# Nanobody variants against translation initiation factor 5A

The target is translation initiation factor 5A from Methanopyrus kandleri.

Target sequence: MDVAVKKVEVRQLKKGKYIMIDDEPCKIVEYTTSSPGKHGSAKARIVAVGLFDGKKRTLTKPVDAKVDVPVIERKTAQVVSDMGDTVQLMDMETYETFEVQKPEDEELASQLEPGTMVEYMEAAGKRKIVGIKEEE

Starting nanobody, numbered sequentially along the chain: QVQLVESGGALVQPGGSLRLSCAASGFTIRSAIMSWYRQAPGKEREWVAAIEGAPGKISYEDSVKGRFTISRDDARNTVYLQMNSLKPEDTAVYYCARLVLRYLEPNIYWGQGTQVTVSS

Predicted complex (target, then binder):
Amino acid sequence: MDVAVKKVEVRQLKKGKYIMIDDEPCKIVEYTTSSPGKHGSAKARIVAVGLFDGKKRTLTKPVDAKVDVPVIERKTAQVVSDMGDTVQLMDMETYETFEVQKPEDEELASQLEPGTMVEYMEAAGKRKIVGIKEEE
Amino acid sequence: QVQLVESGGALVQPGGSLRLSCAASGFTIRSAIMSWYRQAPGKEREWVAAIEGAPGKISYEDSVKGRFTISRDDARNTVYLQMNSLKPEDTAVYYCARLVLRYLEPNIYWGQGTQVTVSS
């Protein structure tokens, strides 16, 4: 397994942060805490959405529990070819070529012609186009 | 305009079968991440099944595996949920949902729901 993660305490998380749940990198969309009694630990209820599978997940843990947070990299690539359900990209730093699934955002997907510069994320051994990279 | 319209909800006896449909307009479902959720009275809305954009990974919540099948018809721009061996516990309003991740921000778009009732 070549997934890069960091361990953090749940108290360090909040809406907009990322968390690994069931081997999926997820973005936290809800974070609520309950106050414990005078001698107990607070618990956090976390609702998160998978960045690749779109599944909404709920997790409840004490705020001092440790969880994995994915390392997310944002990189630039050029579209090389349209393969139908996937596109071939070339990373602009390494010149590595690879295929990714077309994004579910149809407005974004419609702009992916050869030569288009895109931003993609890499997390948990997976890659996804997240936007168009504009040139000045 | 994006719309999701669920249909096919009905009253059915335990052990019966029902097929739900989710007609989508305003976007193409082939590349979409589509899901079914359900909400029983007094409970939070819970995930049931999902189908990712083509080539399409499918996943199910454990309690429905082997009984429910999610599928899509790209030509009709429609997602289905075939529900077999229905139990009273499956009684809920079923919602079709579309996930869009843009700039790493998830947005979930919901249909209006269709009522499924399983009782004798």

Every structure and change in binding here is predicted, not measured.

## Variant 1

Q: Binder Y103, in CDR3, grazes target V130 and G131. Is Y to F at position 103 likely to harm binding?

A: Yes, it is predicted to be harmful, so the starting design remains the incumbent. F103 grazes only V130, and packing shifts elsewhere. The missing hydroxyl may matter, but these faint contacts do not show why.

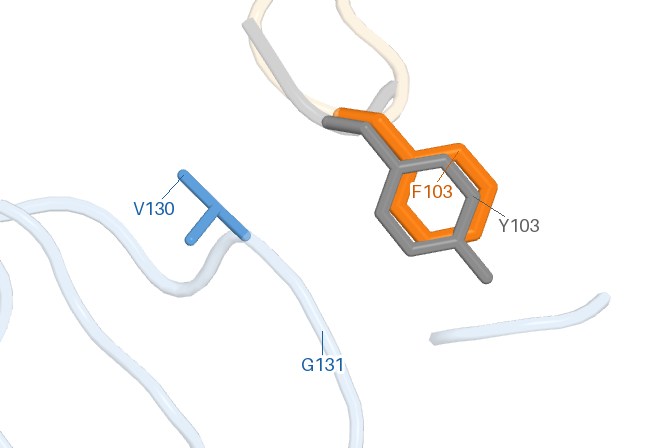
Y to F at position 103, with the old side chain gray, the new one orange, and target V130 and G131 blue. Only one of the repeated predictions is pictured each time, with dashes for its possible hydrogen bonds; the text counts only contacts that most of the models share.

## Variant 2

Q: Binder L99, in CDR3, rests against target V49 and G54. After L to N at position 99, how well does the nanobody bind?

A: Far less well, by prediction, and no reliable placement emerges. A polar amide probably suits this hydrophobic patch poorly.

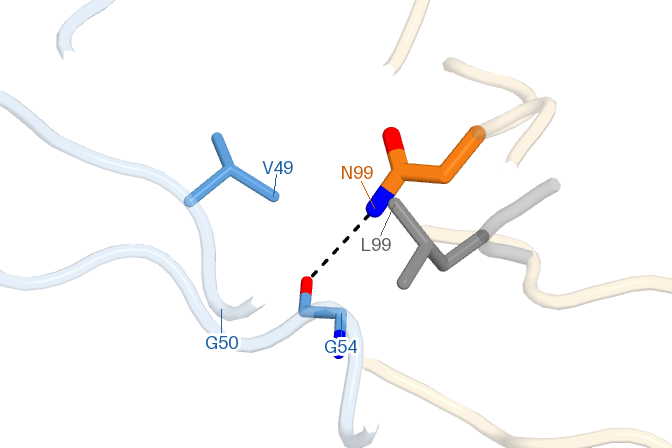
L to N at position 99, with target V49, G50 and G54.

## Variant 3

Q: In CDR1, binder F27 brushes target E106, and binder R30 forms a salt bridge with target D85. With F to R at position 27 and R to H at position 30, how does binding compare with the incumbent's?

A: It is predicted to be much weaker, with an uncertain binding geometry. A mostly neutral histidine could forfeit the salt bridge, though either mutation may be responsible.

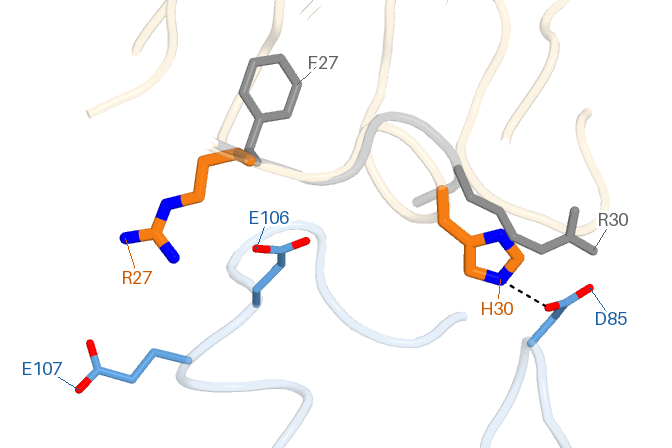
F to R at position 27 and R to H at position 30, with target D85, E106 and E107.

## Variant 4

Q: In CDR3, binder L104 contacts target R74, M121 and V130 and makes a backbone hydrogen bond to target K27, which also pairs with binder E105. What is the effect of L to S at position 104 with E to H at position 105?

A: Strongly unfavourable: predicted binding suffers, and the new contacts cannot be trusted. Losing a nonpolar side chain and a complementary charge together is a plausible cause.

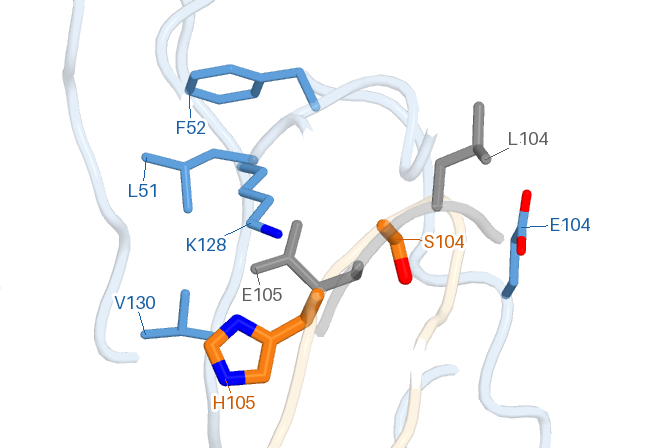
L to S at position 104 and E to H at position 105, with the old binder overlaid on the new pose and target L51, F52, E104, K128 and V130 drawn.

## Variant 5

Q: In CDR2, binder E52 lies against the like-charged target D53, while binder G53 makes a backbone hydrogen bond to target Q101. Is binding preserved with E to I at position 52 and G to A at position 53?

A: No, predicted binding is greatly reduced, and no convincing complex emerges. The loop may need glycine's small size or flexibility, but this pair alone cannot establish that.

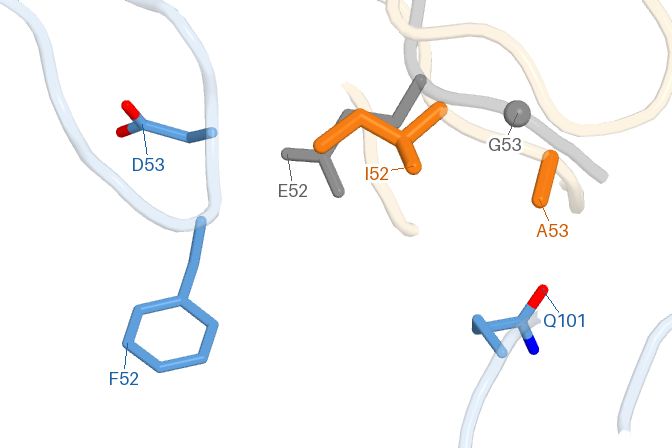
E to I at position 52 and G to A at position 53, with target F52, D53 and Q101.

## Variant 6

Q: Binder P55, in CDR2, skims target Q101, and binder R102, in CDR3, forms salt bridges with target D105 and E107. P to S at position 55 with R to N at position 102: good idea or bad?

A: Bad; predicted binding drops sharply, leaving the nanobody's placement unclear. Neutral asparagine probably cannot replace arginine beside these acids, although losing proline's rigidity may also contribute.

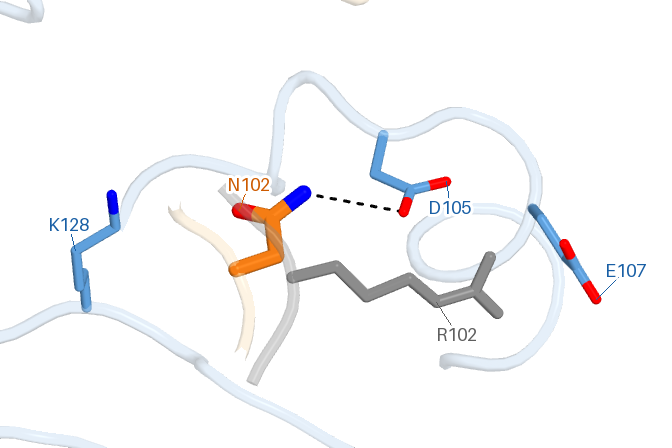
R to N at position 102, with target D105, E107 and K128.

## Variant 7

Q: Binder S31, in CDR1, only just reaches target P103 and E104. Is S to H at position 31 likely to harm binding?

A: No, it is predicted to help, and this variant becomes the incumbent. H31 settles against target K102, suggesting that its ring fills space serine leaves empty.

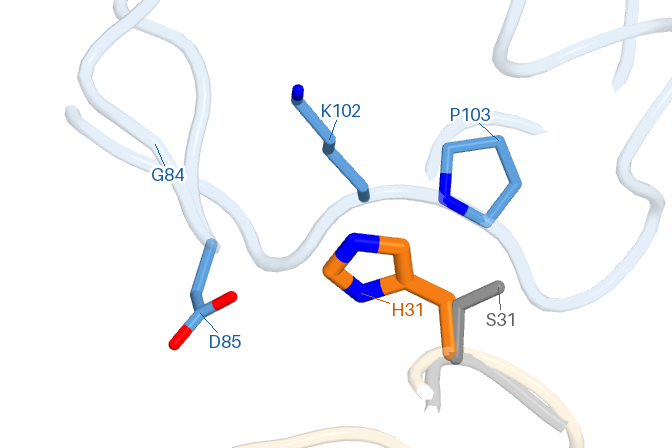
S to H at position 31, with target G84, D85, K102 and P103.

## Variant 8

Q: Binder P106, in CDR3, sits against target V49. After P to W at position 106, how well does the nanobody bind?

A: Probably less well, though the prediction is uncertain; the incumbent stays. W106 hydrogen-bonds to the backbone of target V49 and covers V49, G50, L51 and G54. Despite further gains elsewhere, binder T28 and G53 each lose a hydrogen bond, and binder H31 leaves target K102. The bulky ring may shift how the nanobody sits.

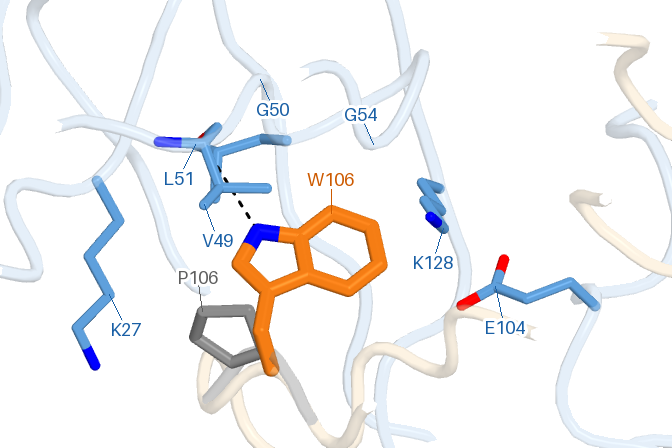
P to W at position 106, with target residues including V49, G50, L51 and G54.

## Variant 9

Q: Binder T28, in CDR1, hydrogen-bonds to target E106. Binder L101, in CDR3, contacts target L51 and K128 and makes a backbone hydrogen bond to target E104. How does T to Y at position 28 with L to K at position 101 compare with the incumbent?

A: It is predicted to bind far more weakly, without a dependable pose. The new lysine may repel target K128, and tyrosine may not fit where threonine bonds; their effects cannot be separated.

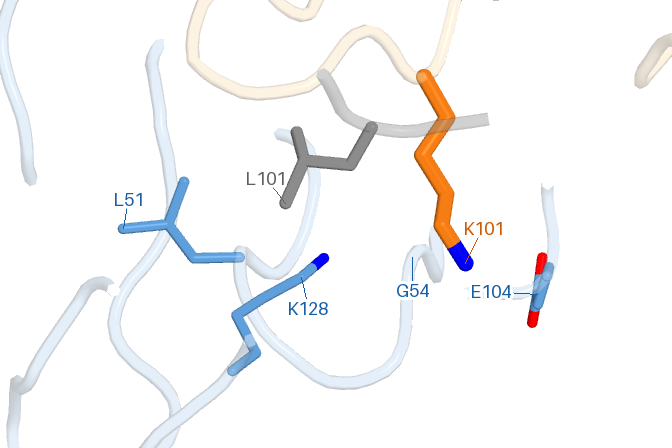
L to K at position 101, with target L51, G54, E104 and K128.

## Variant 10

Q: Binder H31 leans on target K102. What is the effect of H to Y at position 31?

A: Unfavourable: computed binding suffers, so histidine stays. Y31 keeps the K102 contact and hydrogen-bonds to target D85 and the backbone of target G84. However, binder T28 loses its hydrogen bonds to target E106, and binder A54 comes off D85. Accommodating the larger rigid ring may cost more than it gains.

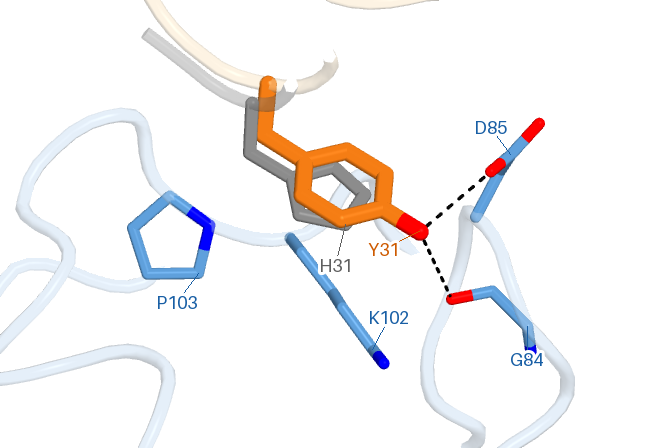
H to Y at position 31, with target G84, D85, K102 and P103.

## Variant 11

Q: Binder E52 presses against target D53. Is binding preserved with E to I at position 52 alone?

A: Preserved and improved in the prediction, making this the incumbent. I52 still contacts D53, although binder G53 loses its hydrogen bond to target Q101. Removing an acid beside another acid probably relieves repulsion. This points to the alanine as the problem in variant 5, though that design also has serine at position 31.

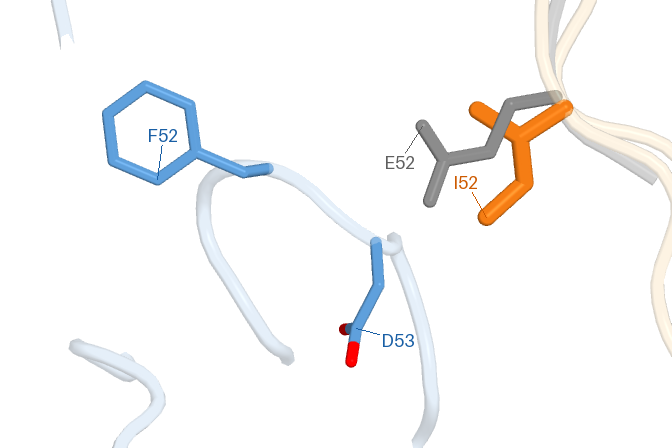
E to I at position 52, with target F52 and D53.

## Variant 12

Q: Binder H31 now hydrogen-bonds to target D85 while touching target K102, and binder L99 contacts target V49 and G54. H to R at position 31 with L to F at position 99: good idea or bad?

A: Good; predicted affinity rises greatly, and both mutations enter the incumbent. R31 forms a salt bridge with D85 and lies against K102 despite their like charges. F99 keeps leucine's contacts and adds target L51. Elsewhere, binder R102 and I108 gain packing, while binder A54 loses a hydrogen bond. Charge pairing and fuller hydrophobic coverage may both help, but neither mutation is tested alone.

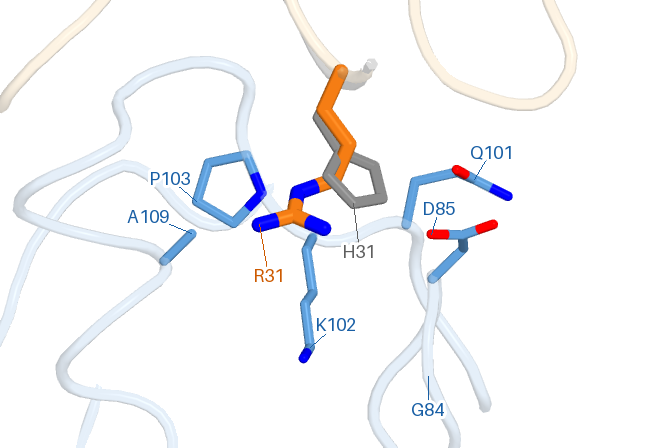
H to R at position 31, with target residues including G84, D85, Q101 and K102.

## Variant 13

Q: Binder E105 forms a salt bridge with target K27. Is E to D at position 105 likely to harm binding?

A: Yes, harm is predicted, so glutamate stays. Binder D105 scarcely reaches K27, and amid other shifts, binder T28 loses its hydrogen bonds. Aspartate keeps the charge but is probably too short.

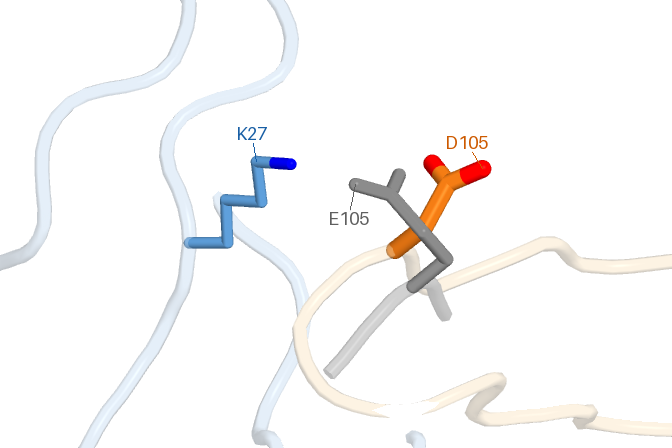
E to D at position 105, with target K27.

## Variant 14

Q: Binder I108, in CDR3, nestles against target V49 and K56. After I to F at position 108, how well does the nanobody bind?

A: About as well as before, by prediction, and the incumbent stays. F108 touches the same residues, while some packing is lost elsewhere, including that of binder F99 against target L51. The site seems to accept either hydrophobic side chain.

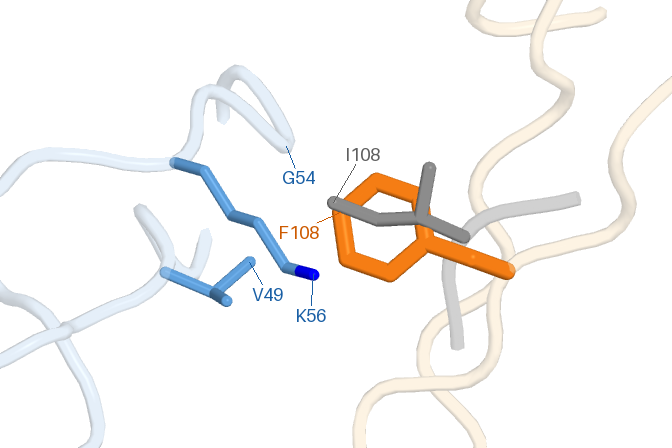
I to F at position 108, with target V49, G54 and K56.

## Variant 15

Q: Binder Y103 now rests on target G131 and hydrogen-bonds to the backbones of target V130 and I132. Binder P106 contacts target K27 and V49. How does Y to K at position 103 with P to D at position 106 compare with the incumbent?

A: It is predicted to bind much more weakly. Binder D106 gains a salt bridge with K27, but binder K103 merely brushes target R74, and binder T28 loses its hydrogen bonds. The new charge pair probably cannot repay the lost bonds and packing, though each mutation's share is unknown.

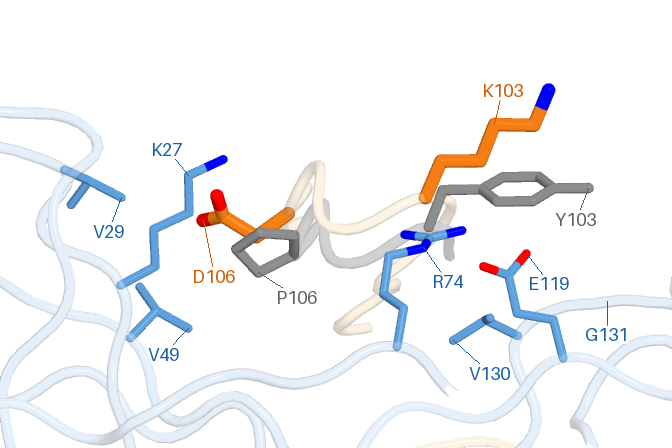
Y to K at position 103 and P to D at position 106, with target residues including K27, V49, R74, V130 and G131.

## What this target wants

The best design is variant 12, predicted to bind far better than the start. Overall, it carries S to R at position 31, E to I at position 52 and L to F at position 99.

Final sequence: QVQLVESGGALVQPGGSLRLSCAASGFTIRRAIMSWYRQAPGKEREWVAAIIGAPGKISYEDSVKGRFTISRDDARNTVYLQMNSLKPEDTAVYYCARFVLRYLEPNIYWGQGTQVTVSS

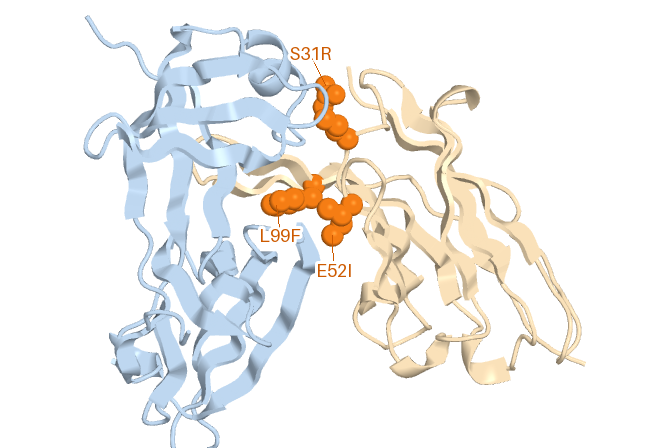
The final complex, with the target pale blue, the binder pale orange and side chains that differ from the start as orange spheres.

The predictions favour a hydrophobic CDR3 surface, with binder F99, L101, P106 and I108 covering the region around target V49 and L51. Binder Y103 and L104 add packing and hydrogen bonds, while framework Y37 and W47 lie against target K56 and K55.

Around this patch, they favour long, complementary charges: binder R30 and R31 for target D85, binder R102 for target D105 and E107, binder E105 for target K27, and binder E44 for target R45. They also favour nonpolar isoleucine at binder position 52, probably glycine at 53, and keeping binder T28 bonded to target E106.

The predictions argue against an acid beside target D53, a small polar residue at binder position 99, a shorter acid at 105, and replacing the tyrosine at 103. Large rings at 31, and probably at 106, are also disfavoured, apparently because the contacts they add come at the expense of others across the interface.